Changing a minibinder against a C-type lectin domain-containing protein

The target is a C-type lectin domain-containing protein from Chrysomelinae, possibly just one domain of it: MLFDYIYHFKNSKNMVRVAIYQIYFLFLCSLTSTLVIATRKDEGWERVYANNITSVIPLHYYGGKSYYMGTHFRATYHQAIAFCEQIHMTLLSIRSYEENERIYKFIREASVGNEYWTSGTRLVDGFSWLWLPYGERIDYTNWSNGQPSDVNEKCLQLWVVNGKLHWNDRPCDVKFWFICERFDNANVGPSF

The starting binder has 64 residues: DDDDEYEITVQFADGKKATATVPADGDEYIVVFQYEDNLIAIELDKGIVKEIIIIDLDELFDDD

Here is the predicted structure of the unmutated complex.
């Protein structure tokens, strides 16, 4: 039993309700069903006790994509892929200079850290840089000077250096922050 | 900056609560709470809950 309900909070002008319905058949391993309703509040906000809470990270819309920045843990390349898939997203790809600048802005605004995984890798054949999961060839690049340079570093990492967002190759088992993406078009799945 | 905001509150079985403040600016948000070995990811669109996903961190990282 993980959840029960949340309280309602009312002020003199507006009603603010947040409610969670927990409907489940109890067992130890998994399976809960919850409904959380968020409503706009005009005034009278009261912060409730926060424990084990992480920051709220907005999805940034650009070019038909939404983005999520993982803030709870640093992850290996494969762990980042697995997390993004669990929330029905994929690990980041950057397809243009304009997108690179938008991701840099996202990183600065979130202020979480300076090093992030993308889906970029050459693990598939050892030499071709691809965006996963679809194996698309990477055309636009923003490698730091002299990168990629180490044949053992097969995963594509972003880093903030000298006020710019640049790309680096790194060992895939190093833990970094990460960014997930999703195409928010209900009529079309992932871009082809 | 912060014209309007919403609060999302989750109450856990032991009575503890966790809350997050979400801007009411029309953007989509994911709010993630951690409780013990679980993450509770709540996707919001314009203040409406679209999806709630519970992630077992032990299962995700597989420490077997």
């Amino acid at each position: 039993m993980l959840f029960d309900y949340i309280y309602h909070f009312k002020n003199s002008k507006n009603m603010v309700r947040v409610a969670i319905y927990q409907i489940y058949f109890l067992f130890l391993c998994s399976l809960t069903s919850t409904l959380v309703i968020a409503t706009r509040k005009d005034e009278g906000w009261e912060r409730v006790y926060a424990n084990n809470i992480t920051s709220v990270i907005p999805l940034h819309y650009y070019g038909g994509k939404s983005y999520y920045m993982g803030t709870h843990f640093r992850a290996t390349y494969h762990q980042a892929i697995a997390f993004c898939e669990q929330i029905h997203m994929t690990l980041l790809s950057i397809r243009s200079y304009e997108e690179n600048e938008r991701i840099y802005k996202f990183i600065r605004e979130a202020s979480v850290g300076n090093e992030y995984w993308t889906s970029g890798t050459r693990l598939v054949d050892g030499f071709s840089w691809l965006w996963l999961p679809y194996g698309e060839r990477i055309d636009y690049t923003n490698w730091s000077n002299g990168q990629p340079s180490d044949v053992n570093e097969k995963c594509l990492q972003l880093w903030v250096v000298n006020g710019k967002l640049h790309w680096n190759d790194r060992p895939c088992d190093v833990k970094f922050w990460f960014i997930c993406e999703r195409f928010d078009n209900a009529n079309v799945g992932p871009s082809f | 900056d912060d014209d309007d905001e919403y609060e999302i509150t989750v109450q856990f079985a032991d009575g503890k609560k966790a809350t997050a403040t979400v801007p009411a600016d029309g953007d989509e948000y994911i709010v993630v709470f951690q409780y013990e070995d679980n993450l509770i990811a709540i996707e919001l669109d314009k203040g409406i809950v679209k999806e709630i996903i519970i992630i077992d961190l032990d299962e995700l990282f597989d420490d077997d």

All structures and binding effects described here are computed predictions, and none is an experimental measurement.

What happens if the binder takes E5->R/V10->I/Y29->Q/L57->M? It is predicted to bind more weakly, so the starting design remains the baseline. Y29, in the binder's third strand, rests against target V56 and P58, and polar glutamine may suit that greasy surface poorly. The variant has no reliable pose, however, so its contacts cannot settle the cause.

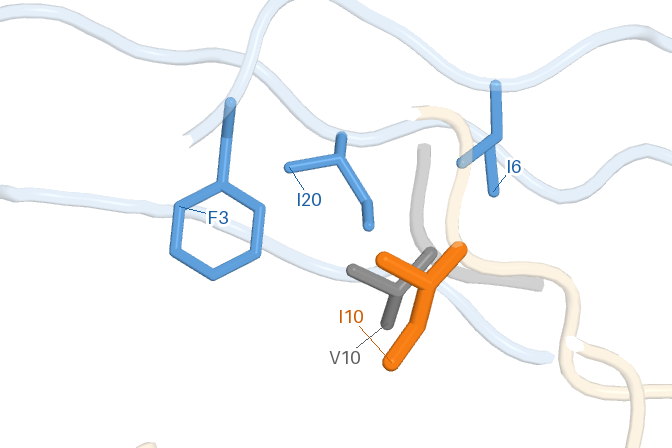
V10->I near target F3, I6 and I20, overlaid on the earlier pose, with the old side chain gray, the new one orange and the target blue. Each close-up shows one of several predicted models, with close polar atoms joined by dashes; some don't hold up in repeat predictions, and the text doesn't count them.

How about E5->I/Q11->E/D27->P/L57->S? The modelled interaction gets stronger, and this becomes the baseline. The binder adopts a different pose, its first strand making backbone hydrogen bonds from I5 to target I23 and from E11 to target R17. E11 also forms a salt bridge with that arginine, while loop residue P27 meets target P58. S57 has no lasting contact. The strand pairing may help, but no change is tested alone.

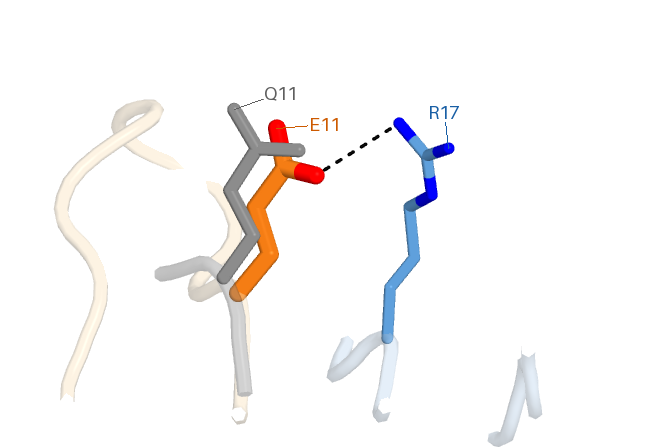
Q11->E beside target R17, with the old binder overlaid on the new pose.

What follows from T9->N/V49->I? This variant is predicted to bind more tightly, and both changes are carried forward. The first strand slides along the target: T9 bonded to the backbone of target A19, whereas N9 bonds to and lies against target Y21. In the fifth strand, residue 49 trades target Y7 and I20 for Y5 and Q22. Some earlier backbone bonds vanish as binder D4 reaches target Y24, L26 and F27, so the gain may reflect the whole rearrangement.

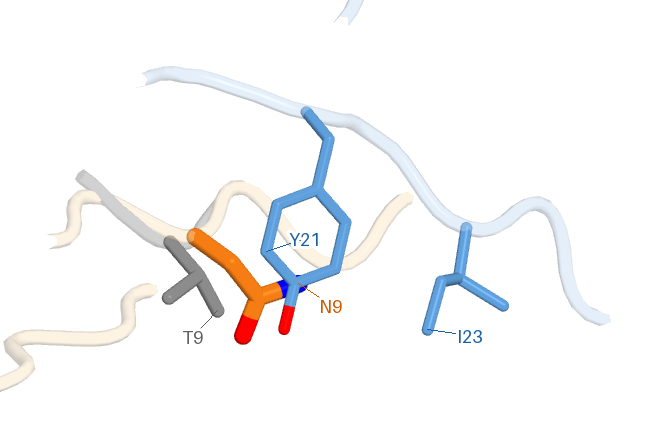
T9->N with target Y21 and I23, the old binder overlaid on the new pose.

And A13->M/A24->G/D37->E? Predicted binding is weaker, and the baseline stays. These are all loop positions. M13 touches target M15 but gives up alanine's backbone bond to target R17, and G24 loses target Y24. E37 keeps the negative charge but not the salt bridge to target K13, a reminder that such bridges need geometry as well as charge.

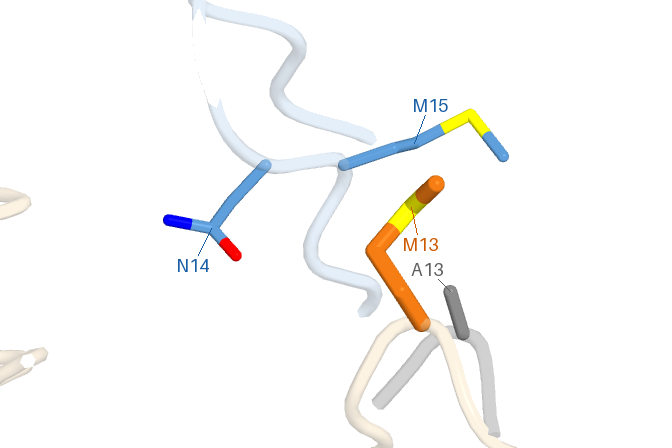
A13->M near target N14 and M15, the old binder overlaid on the new pose.

Where does E7->V/V10->A/E59->N lead? The modelled interaction gets much weaker, and the changes are dropped. Binder E7 had a backbone bond to target I23, contact with F25 and a salt bridge to R47; valine only grazes the target. A10 loses valine's contact with target I20. N59 gains a hydrogen bond to target Q79, which apparently cannot offset a loosened first strand.

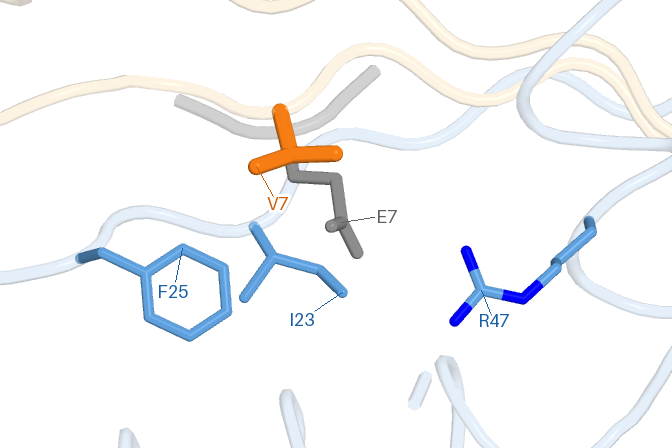
E7->V with target I23, F25 and R47.

What does I8->V/P27->I/V32->I do? The binder is predicted to bind more tightly, making this the baseline. V8 moves from target Q22 to the nonpolar I20, and I27 keeps target P58 while releasing Y61. I32 still lies against target H72 and adds a backbone bond to S55, and binder I30 gains one to target I57. Better pairing of the third strand is a plausible reason, though the changes share the credit.

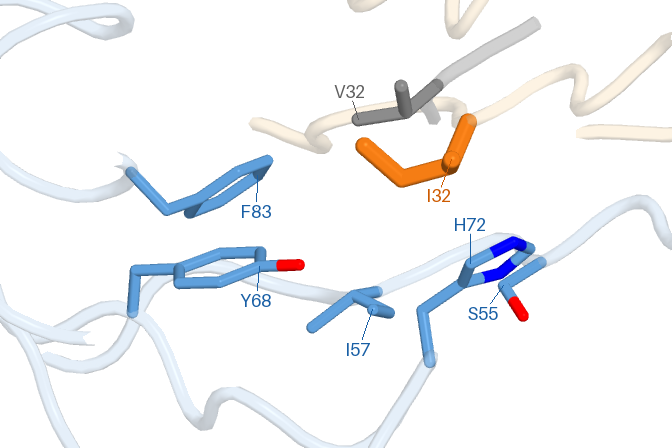
V32->I among target S55, I57, Y68, H72 and F83.

Now what of E11->Q/I30->M/I52->V? Binding is predicted to weaken, so the baseline holds. Residue 11 has little contact either way. M30 retains the backbone bond to target I57 and contact with Y68, but loses L59. In the fifth strand, V52 keeps target F9 and exchanges V18 for Y7 and I20. The shifted binder also loses hold of target H72, which may contribute.

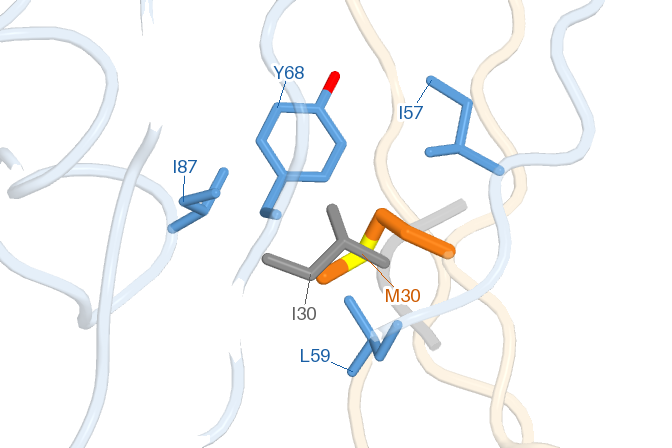
I30->M with target I57, L59, Y68 and I87.

How does Y6->R/E28->Q/Q34->V/E59->H fare? It is predicted to bind far more weakly and is set aside. R6 keeps target Q22 and adds I20, and H59 gains a hydrogen bond to target Q79. Q28 preserves the backbone bond to target L59 but no longer packs against Y61. V34 loses glutamine's hydrogen bonds to target H72 and the I53 backbone. Valine's side chain cannot hydrogen-bond, making it a reasonable suspect.

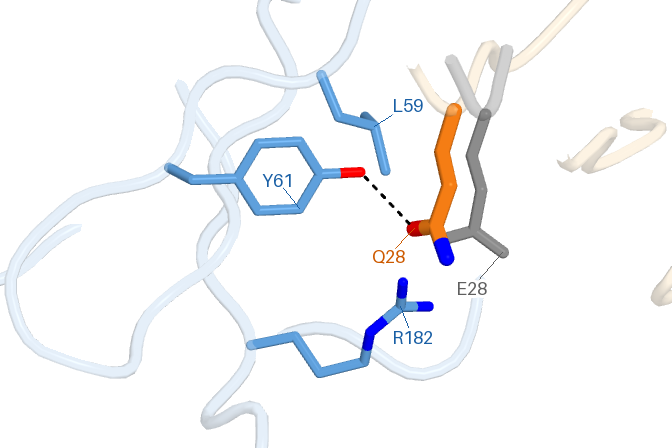
E28->Q near target L59, Y61 and R182.

Consider N9->S/E36->P/S57->D: what do you expect? The modelled interaction becomes much weaker, leaving the baseline in place. Binder N9, which in the baseline bonds to the backbone of target A19, gives way to a serine that scarcely reaches it. P36 brushes target N52, and residue 57 remains out of contact. Lost strand pairing may matter, as may proline's restriction of the loop.

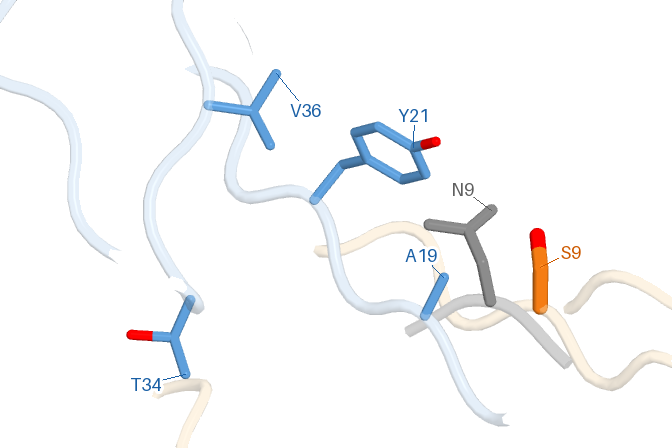
N9->S with target A19, Y21, T34 and V36.

What comes of E11->A/D14->E/F61->E? Predicted binding is far weaker, and nothing is kept. Residues 11 and 14 have little or no contact before or after. Binder F61, in the tail, lay against target F73, and glutamate leaves that ring. Exchanging an aromatic contact for a charge is a likely cost, although binder Q34 also loses its bond to target H72.

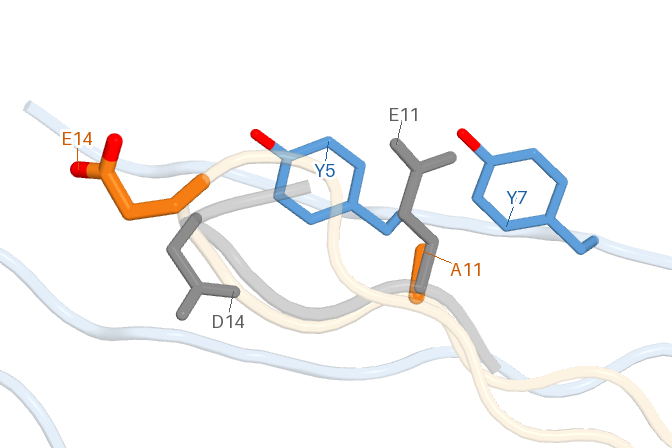
E11->A and D14->E with target Y5 and Y7, the old binder overlaid on the new pose.

And E11->Q/I52->V, this time leaving I30 alone? The variant is predicted to bind much more weakly than the baseline and is discarded. The first strand finds new partners, with Q11 bonding to the backbone of target L35 and I37. V52 leaves target F9 and V18 for I20 and L35. This pair therefore lowers predicted binding without I30->M, and new backbone bonds do not guarantee a gain.

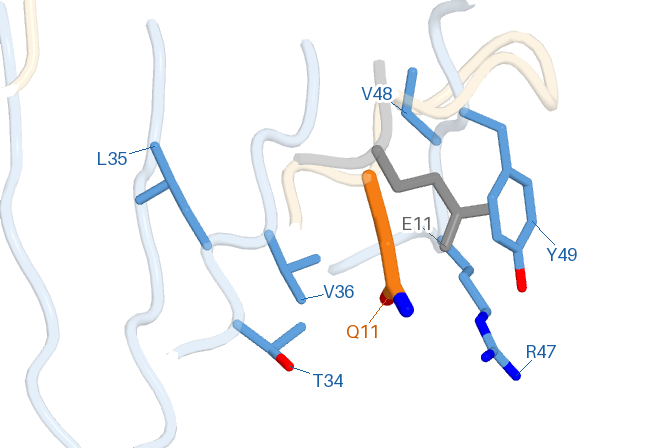
E11->Q with target T34, L35, V36, R47, V48 and Y49, the old binder overlaid on the new pose.

What about Q34->K/E36->L/L39->V? The modelled interaction gets weaker, so the baseline is unchanged. K34 keeps the backbone bond to target I53 but loses the hydrogen bond to H72, and L36 just grazes target N52. In the fourth strand, L39 touched target F73 and F83; valine, probably too short, reaches neither.

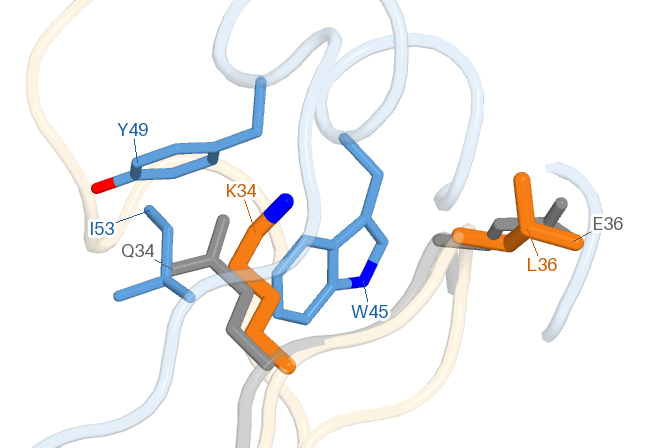
Q34->K and E36->L with target W45, Y49 and I53, the old binder overlaid on the new pose.

What is the effect of N9->Q/A13->V/E28->F? Much weaker binding is predicted, and the baseline stands. Binder N9 had paired with target A19 and binder E28 with target L59 and Y61, while A13 had no stable partner. Disturbing both paired regions could be costly, but without a dependable pose the new contacts are unknown.

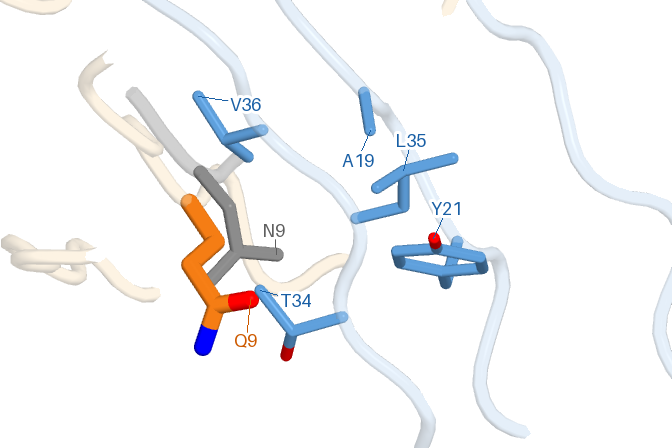
N9->Q near target A19, Y21, T34, L35 and V36, overlaid on the earlier pose.

How does the binder respond to E28->R/F33->V/I52->R? The modelled interaction gets far weaker, and these changes are left behind. R28 still bonds to target L59, but loses Y61 and puts a positive charge near target R182. V33 hardly touches target T54, where phenylalanine rested. R52 abandons the hydrophobic target residues F9 and V18. Repulsion and lost packing could both contribute.

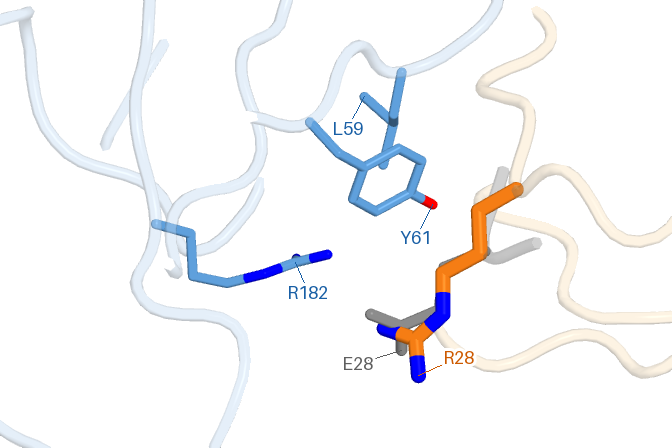
E28->R with target L59, Y61 and R182.

Suppose we make Y29->R/I49->V/S57->L: what then? The binder is predicted to bind much more weakly, so we keep the baseline. R29 forms a salt bridge with target D184 but surrenders tyrosine's contacts with V56, I57 and P58. V49 keeps target Y7 and I20 while losing V18, and L57 merely brushes target F73. The bridge seems poor compensation for that nonpolar surface.

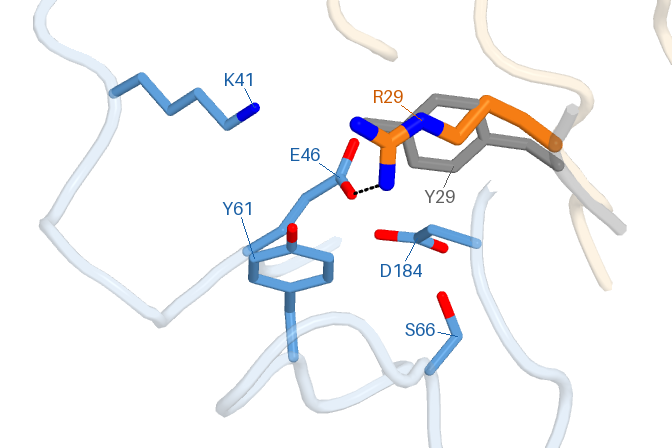
Y29->R with target K41, E46, Y61, S66 and D184, the old binder overlaid on the new pose.

What does A20->D/L60->I bring? Predicted binding weakens, and the baseline is retained. D20, in the second strand, gains a hydrogen bond to target T54. In the tail, I60 touches target Q79, A82, F83 and Q86, but loses F73 and leucine's hydrogen bond to Q79. The contacts do not clearly explain the decline; partly burying aspartate's charge is one possibility.

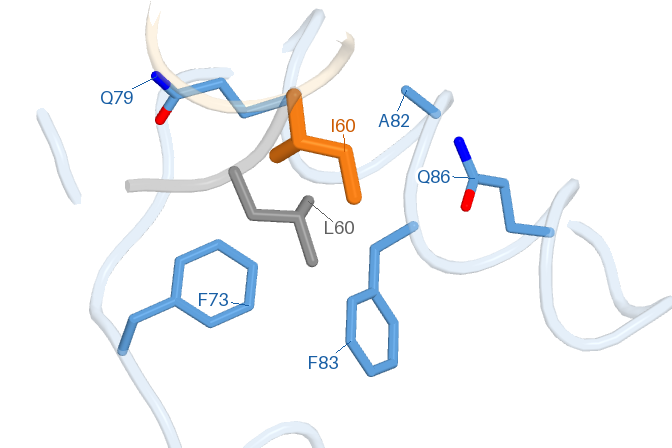
L60->I among target F73, Q79, A82, F83 and Q86.

And V22->Y/E43->Y? The modelled interaction is much weaker, and neither change is adopted. Y22 barely reaches target V56, which valine fitted against. Y43 lies on target L59 and R182 and bonds to the I87 backbone, but cannot keep glutamate's salt bridge with R182. The bulky rings may displace the binder, which also loses target H72 and N52.

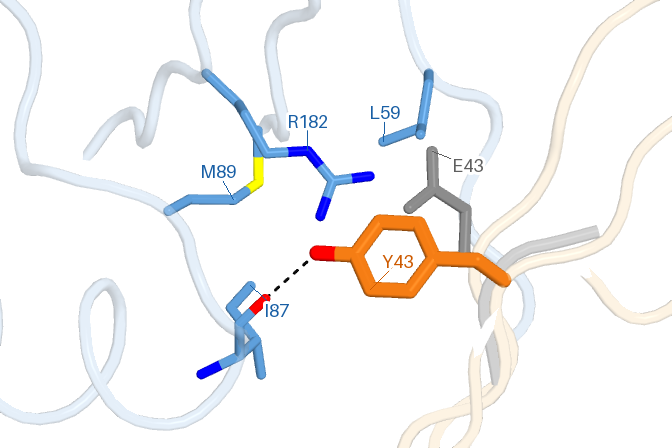
E43->Y with target L59, I87, M89 and R182, the old binder overlaid on the new pose.

The best design overall is the baseline reached with I8->V/P27->I/V32->I. It has a confidently modelled interface and is predicted to bind far more tightly than the start, from which it differs by E5->I/I8->V/T9->N/Q11->E/D27->I/V32->I/V49->I/L57->S.

Its sequence is: DDDDIYEVNVEFADGKKATATVPADGIEYIVIFQYEDNLIAIELDKGIIKEIIIIDSDELFDDD

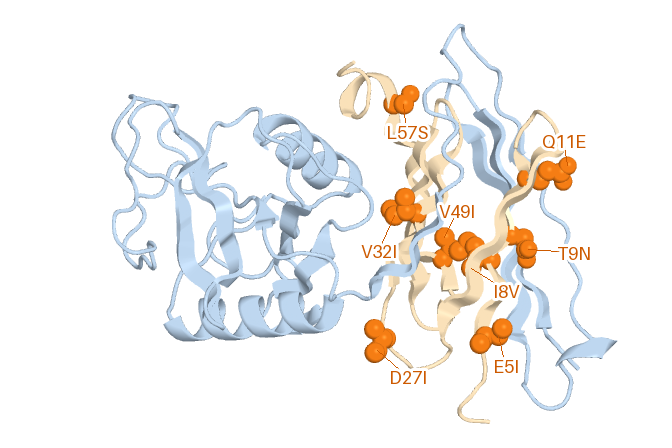
The final complex, with the target pale blue, the binder pale orange and side chains that differ from the start as orange spheres.

So what does this target want? Since changes always came in groups, each positional preference is an inference. The predictions favor backbone pairing along two stretches: binder I5, E7 and N9 with target I23, Y21 and A19, and binder E28, I30, I32 and Q34 with target L59, I57, S55 and I53.

Around these, they favor well-fitted hydrophobic side chains. Binder V8, I49 and I52 cover the patch formed by target Y7, F9, V18 and I20. Binder V22, I27 and aromatic Y29 cover target V56 and P58, while L39, L60 and F61 gather around target F73 and F83. The favored polar partners are glutamine at binder 34 for target H72, and glutamates at 28 and 43 for target Y61 and R182.

The predictions argue against shortening binder residues 39, 49 or 52, putting charges at 29, 52 or 61, crowding 22 and 43 with rings, or bringing a positive charge near target R182. A new hydrogen bond or salt bridge seldom appears to repay the loss of strand pairing or hydrophobic fit.